The starting design is a helical minibinder of 82 residues that lays its second and third helices across strands and loops of ThiS, a sulfur carrier protein from Gammaproteobacteria.

Target sequence: MQLMINNETAQFPAPLSLQQLLELLEQPEKGIALALNRQVISRSLWPQIFLQEGDSVHLFNVVAGG

Starting design: SGLMRAFDEGREEFRRRLLEAFPDDELTREQAFALFYAVIDAFFDLAEAGEDPEDLRAEFEDSFDKIINAAIQIFKEKKAAQ

Here is the predicted structure of the unmutated complex.
Amino acid sequence: MQLMINNETAQFPAPLSLQQLLELLEQPEKGIALALNRQVISRSLWPQIFLQEGDSVHLFNVVAGG
Amino acid sequence: SGLMRAFDEGREEFRRRLLEAFPDDELTREQAFALFYAVIDAFFDLAEAGEDPEDLRAEFEDSFDKIINAAIQIFKEKKAAQ
Repeated sequence: MQLMINNETAQFPAPLSLQQLLELLEQPEKGIALALNRQVISRSLWPQIFLQEGDSVHLFNVVAGG
Repeated sequence: SGLMRAFDEGREEFRRRLLEAFPDDELTREQAFALFYAVIDAFFDLAEAGEDPEDLRAEFEDSFDKIINAAIQIFKEKKAAQ
């Protein structure tokens, strides 16, 4: 399955939830704002929403790197 | 608080930049604001988790232009992709 993550294409397994995507990207759940196809998705919905071919995800991580 | 003041000032500046970028498209401006508020909520989550509010203020101010430009870019790509 091909997704766009912050405007870069990459290949991912299917099926894949938003929660699982963040796990693969090694992103924390706190300090992240997420938009799927330009719609903001709240953290509580991330385990329930599954990605489709060609979906565009934008991640905003406000945590300063360690 | 310094963090809340930084959020208020950032919000007003973002509103101004959105009017410049999308002067006739209120729906797009509202969508971009929703994303900005989600970023603010992410900062509040870190504050509630125990992060120092002064450190969070500095991070927000340091990354403000990056956040705003990224949000505008997302919604400009929507117009180009349609």

All structures and binding outcomes described here are computed, not measured. In the model, binder Leu35 and Ile74 both rest on the target's Phe60, a strand residue. Binder Ala42, Phe43 and Leu46 cover the target loops around Gly31 and Val62, while binder Asp45 forms a salt bridge with target Arg43. Each mutant is made from, and compared with, the best binder so far, called the template.

The first mutation, E59R, reverses the charge of a helix 3 glutamate that grazes target Val62 and Ala64. The mutant ranks about the same, and the template stays. The arginine lies against Ala64, but binder Phe75 loses its contact with target Arg38, so gain and loss may cancel.

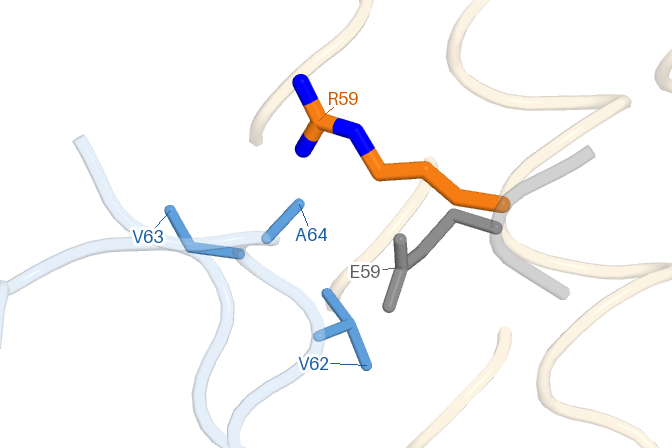
E59R near target Val62, Val63 and Ala64, with the old side chain gray, the new one orange and target residues blue. Only one of the repeated predictions is pictured each time, with dashes for its possible hydrogen bonds; a bond that most other predictions lack is treated as absent in the text.

E77D shortens a helix 3 side chain that hydrogen-bonds to target Asn7. Predicted affinity is essentially unchanged, and the mutation is not kept. Aspartate loses the bond and only brushes target Arg38, which suggests that the bond contributes little.

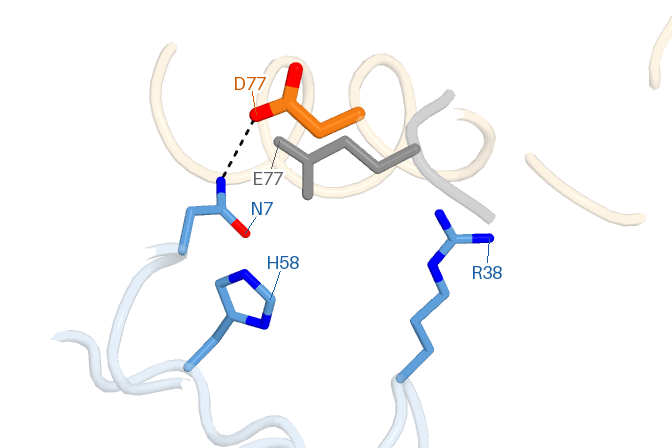
E77D with target Asn7, Arg38 and His58.

The next mutant combines A34I and I74Q. Ala34, on helix 2, skims target Val40, while Ile74, on helix 3, presses against target Arg38, His58 and Phe60 and has a backbone hydrogen bond with Arg38. The pair ranks worse and is dropped. No reliable bound structure emerges. Placing a polar amide beside Phe60 is a plausible cause, though either mutation could be responsible.

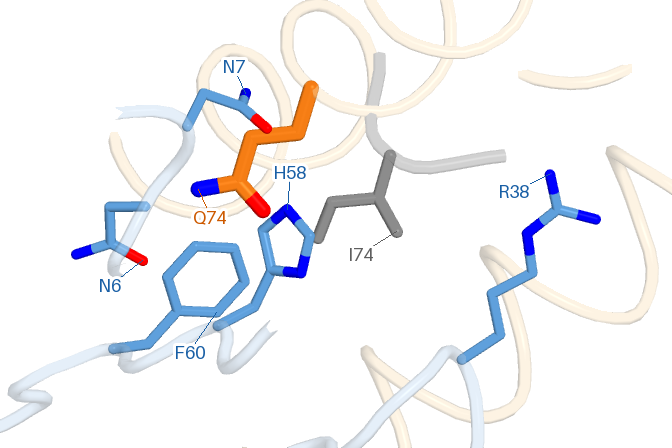
I74Q with target Asn6, Asn7, Arg38, His58 and Phe60.

F75D replaces a helix 3 ring that lies against target Arg38. Predicted affinity is lower, so Phe75 stays. Aspartate could in principle pair with arginine, but the mutant cannot be placed with confidence, and Arg38 may be better served here by a broad surface to lean on.

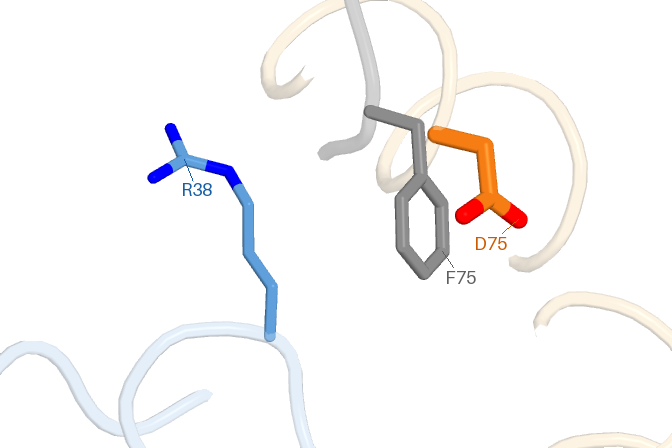
F75D beside target Arg38.

E77V puts a small hydrophobic residue in place of the glutamate bonded to target Asn7. The ranking hardly moves, and the template is retained. Valine makes no lasting target contact, again implying that the hydrogen bond is dispensable.

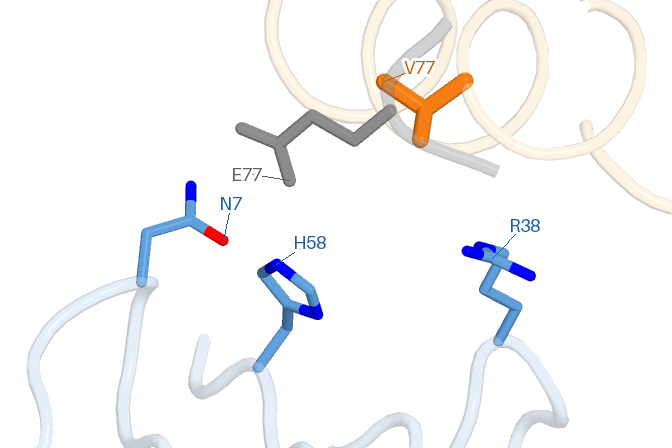
E77V with target Asn7, Arg38 and His58.

I74D introduces a short acidic side chain where isoleucine meets target Arg38, His58 and Phe60. This mutant ranks worse and is set aside. Its binding mode is uncertain, but a carboxylate would probably give up nonpolar contact and be costly to strip of water beside Phe60.

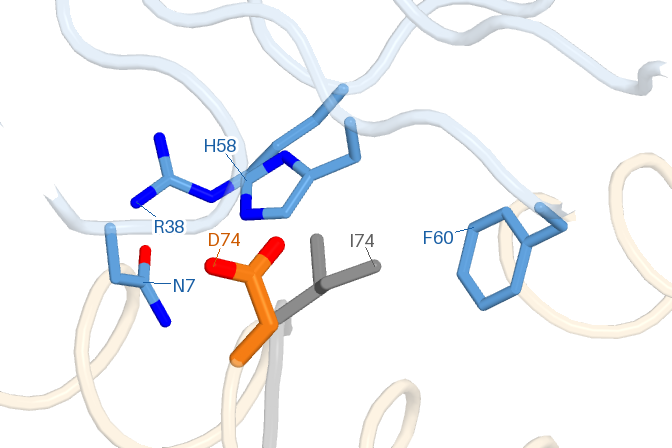
I74D, laid onto the template's pose, with target Asn7, Arg38, His58 and Phe60.

On helix 2, A49D adds a negative charge where alanine touches target Lys30. Predicted affinity holds level, and Ala49 remains. The aspartate keeps the contact and adds a salt bridge to Lys30, whose benefit may be offset by the partial loss of water around both charges.

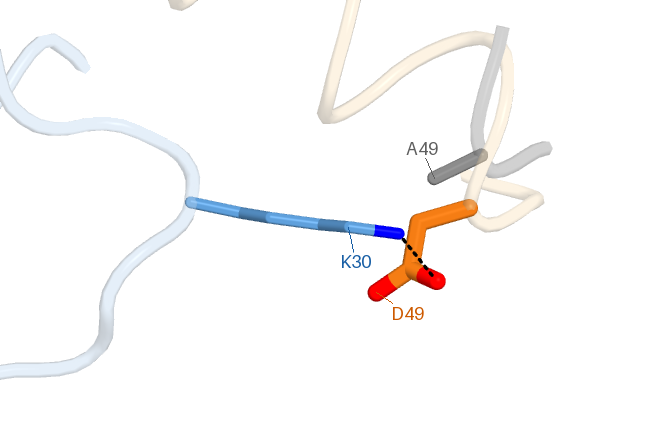
A49D beside target Lys30.

V39M and L46Q alter helix 2 together. Val39 lightly touches target Ala33 and Val62, and Leu46 sits on the target loop at Lys30 and Gly31. The double mutant ranks worse and is discarded. With no dependable model of the complex, a loss of leucine packing cannot be told apart from crowding by methionine.

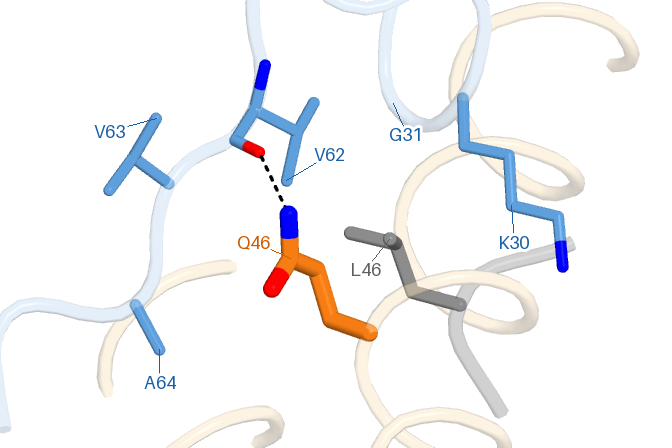
L46Q with target Lys30, Gly31 and Val62 through Ala64.

I74E brings a longer acid to the position that contacts target Arg38, His58 and Phe60. Predicted affinity is lower, and isoleucine is retained. The mutant finds no well-defined placement, so the extra reach apparently does not make a charge acceptable here.

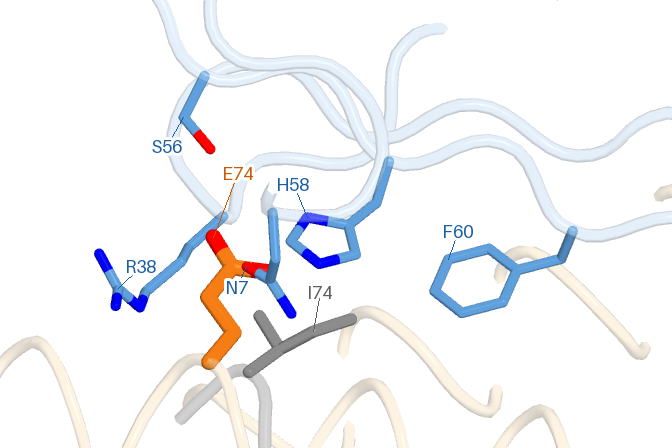
I74E with target Asn7, Arg38, Ser56, His58 and Phe60.

L35P and F43Y change two helix 2 residues: Leu35, which rests on target Val40 and Phe60, and Phe43, which rests on target Val62. The result ranks worse and is not kept. Its bound arrangement is unresolved. Proline tends to disrupt helices and tyrosine adds a hydroxyl at a nonpolar contact, so both may contribute.

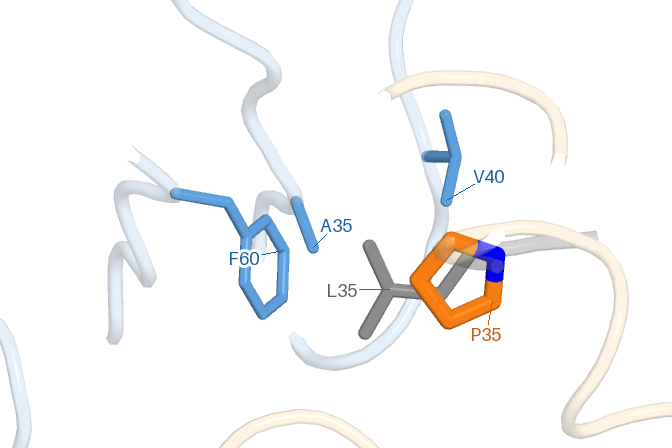
L35P with target Ala35, Val40 and Phe60.

A34M enlarges the alanine that skims target Val40, and its partner L46E charges the position over target Lys30 and Gly31. Predicted affinity is lower, leaving the template in place. No trustworthy complex is obtained. Any attraction to Lys30 may fail to repay the lost leucine contact, or methionine may fit poorly.

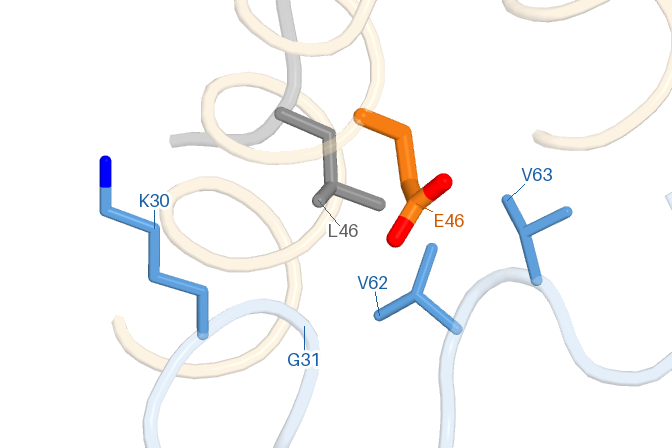
L46E with target Lys30, Gly31, Val62 and Val63.

A71I enlarges a helix 3 alanine that only just reaches target Phe60. The mutant ranks far better and becomes the template. Ile71 now packs against the ring, and binder Leu35 gains a contact with target Ala35. The branched hydrophobic side chain probably fills a gap and helps both helices settle on the strands.

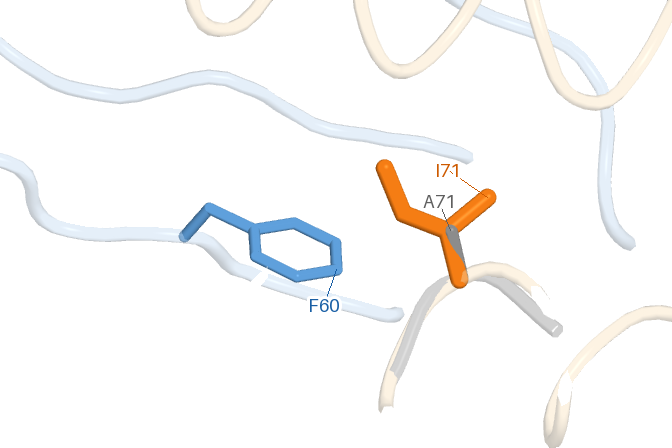
A71I beside target Phe60.

On this template, L35E is paired with F43Y. Leu35 contacts target Ala35, Val40 and Phe60, and Phe43 contacts target Val62. Predicted affinity is far lower, and neither mutation is kept. The model offers no secure binding mode. A charge in the hydrophobic patch is a likely cause, but F43Y accompanies both this mutation and L35P, so its share is unknown.

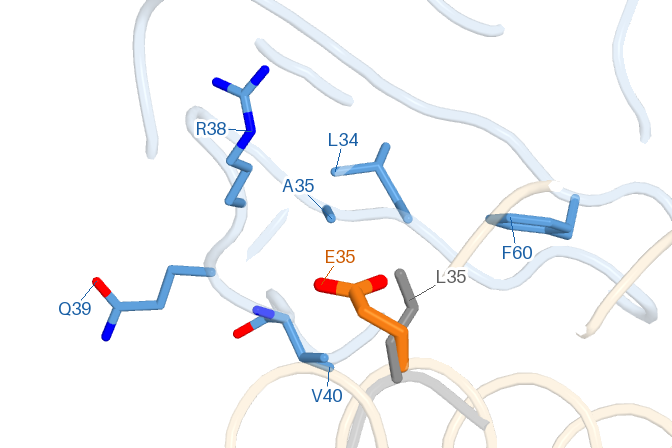
L35E, laid onto the template's pose, with target residues including Ala35, Val40 and Phe60.

E59R is now made in the presence of Ile71, with Glu59 still grazing target Val62 and Ala64. This time it ranks better and is carried forward. The arginine hydrogen-bonds to the backbone of Val62, although binder Ala42 loses its contact with that residue. Ile71 may seat the binder so that this bond can form, which would explain why the same mutation is neutral in the starting design.

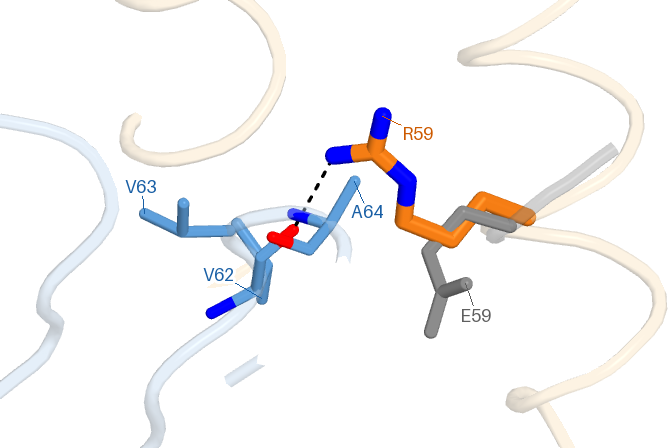
E59R with target Val62, Val63 and Ala64.

A38I and V39F add bulk at adjacent helix 2 positions, which in this template lie against target Val40 and Phe60, respectively. The mutant ranks far worse and is dropped. It has no convincing bound structure. Since the smaller residues already reach the target, one or both replacements probably overfill the space.

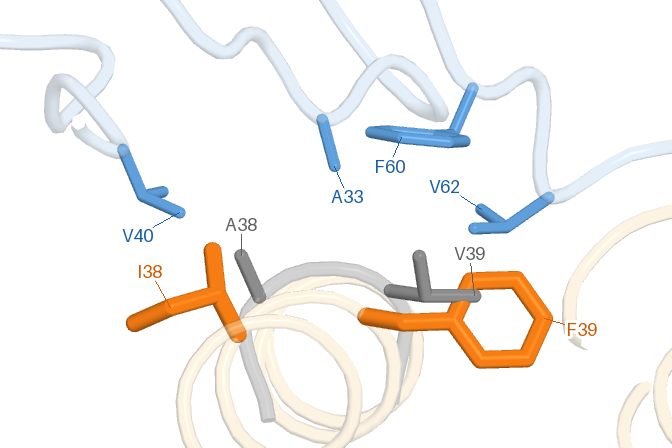
A38I and V39F with target Ala33, Val40, Phe60 and Val62.

I68A and K78A trim helix 3, where Ile68 has no consistent target contact and Lys78 leans on target Arg38. Predicted affinity is higher, and both join the template. Ala78 still touches Arg38, while the backbone hydrogen bond between binder Ile74 and Arg38 disappears. Removing a positive charge next to the arginine may relieve repulsion, but an indirect effect of I68A cannot be excluded.

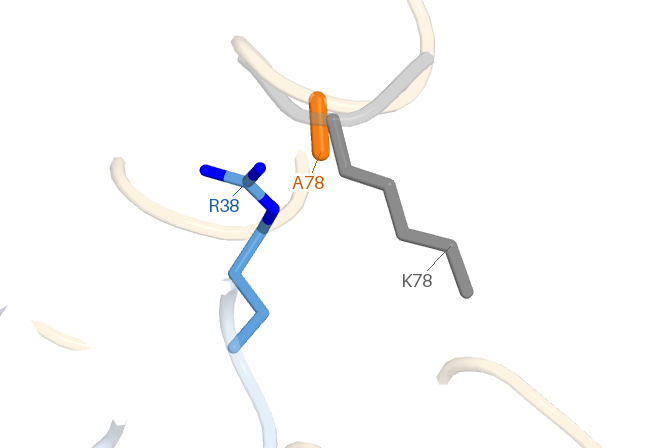
K78A beside target Arg38.

I74Q is next made alone, replacing the isoleucine that still covers target Arg38, His58 and Phe60. It ranks far worse, so Ile74 stays. Glutamine keeps the His58 and Phe60 contacts and forms a hydrogen bond with target Asn6 and a backbone one with Asn7. Binder Gln31 and Ala42 gain contacts, but binder Leu35, Leu46 and Ile67 part from target Ala35, Lys30 and Phe60, respectively. The new polar bonds seem a poor exchange for hydrophobic fit, in keeping with the two acids at this position.

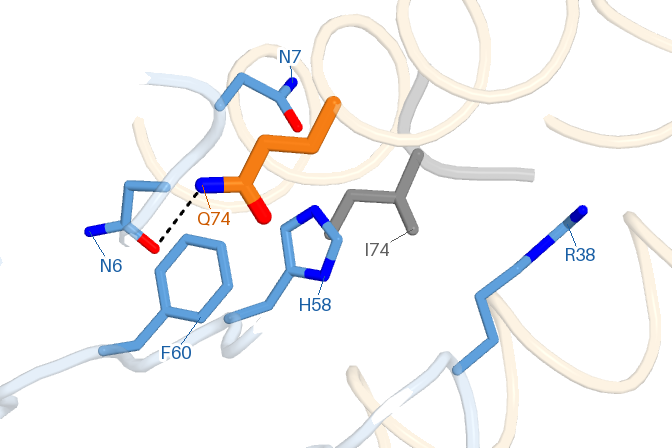
I74Q among target Asn6, Asn7, Arg38, His58 and Phe60.

L35F substitutes an aromatic ring for the leucine on target Ala35, Val40 and Phe60. Predicted affinity is far lower, and the template stands. The ring spreads to target Ala33, Leu34, His58 and Leu59, and binder Thr28 and Gln31 gain hydrogen bonds to target Arg38. However, neither the ring nor binder Ile71 packs against Phe60, and binder Arg59 loses its hold on target Val62 and Ala64. The larger side chain appears to shift the binder away from more valuable contacts.

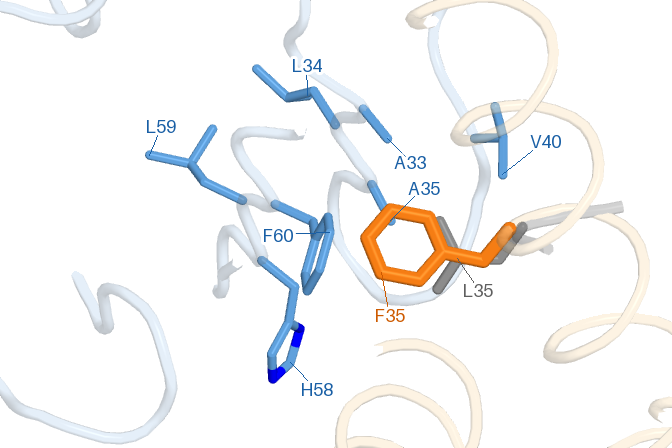
L35F with target residues including Ala33, Ala35, Val40, His58 and Phe60.

The best design of the series carries E59R, I68A, A71I and K78A. It ranks far better than the starting design, and its interface is predicted with confidence.

Final design: SGLMRAFDEGREEFRRRLLEAFPDDELTREQAFALFYAVIDAFFDLAEAGEDPEDLRARFEDSFDKIANAIIQIFKEAKAAQ

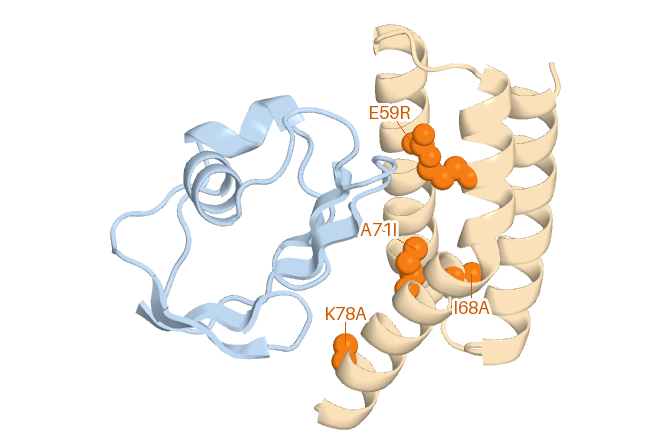
The final complex, with the target pale blue, the binder pale orange and the side chains that differ from the start as orange spheres.

The predictions favor a closely fitted hydrophobic surface around target Phe60, supplied by binder Leu35, Val39, Ile67, Ala70, Ile71 and Ile74. Size matters as well as character: isoleucine is much preferred to alanine at position 71, leucine to phenylalanine at 35, and the compact Ala38 and Val39 to a bulkier pair. Around this center, the favored design keeps Phe43 and Leu46 on the target's loops and Phe75 against target Arg38.

At the edges, the predictions favor an arginine at binder position 59 that reaches the backbone of target Val62 once Ile71 is present, and alanines at 68 and 78 taken together. Position 77 tolerates change, and a salt bridge from position 49 adds no clear benefit. The changes to avoid are polar or charged residues at 74, aspartate at 75, probably polar residues at 35 and 46, and extra bulk where helix 2 already meets the target around Phe60.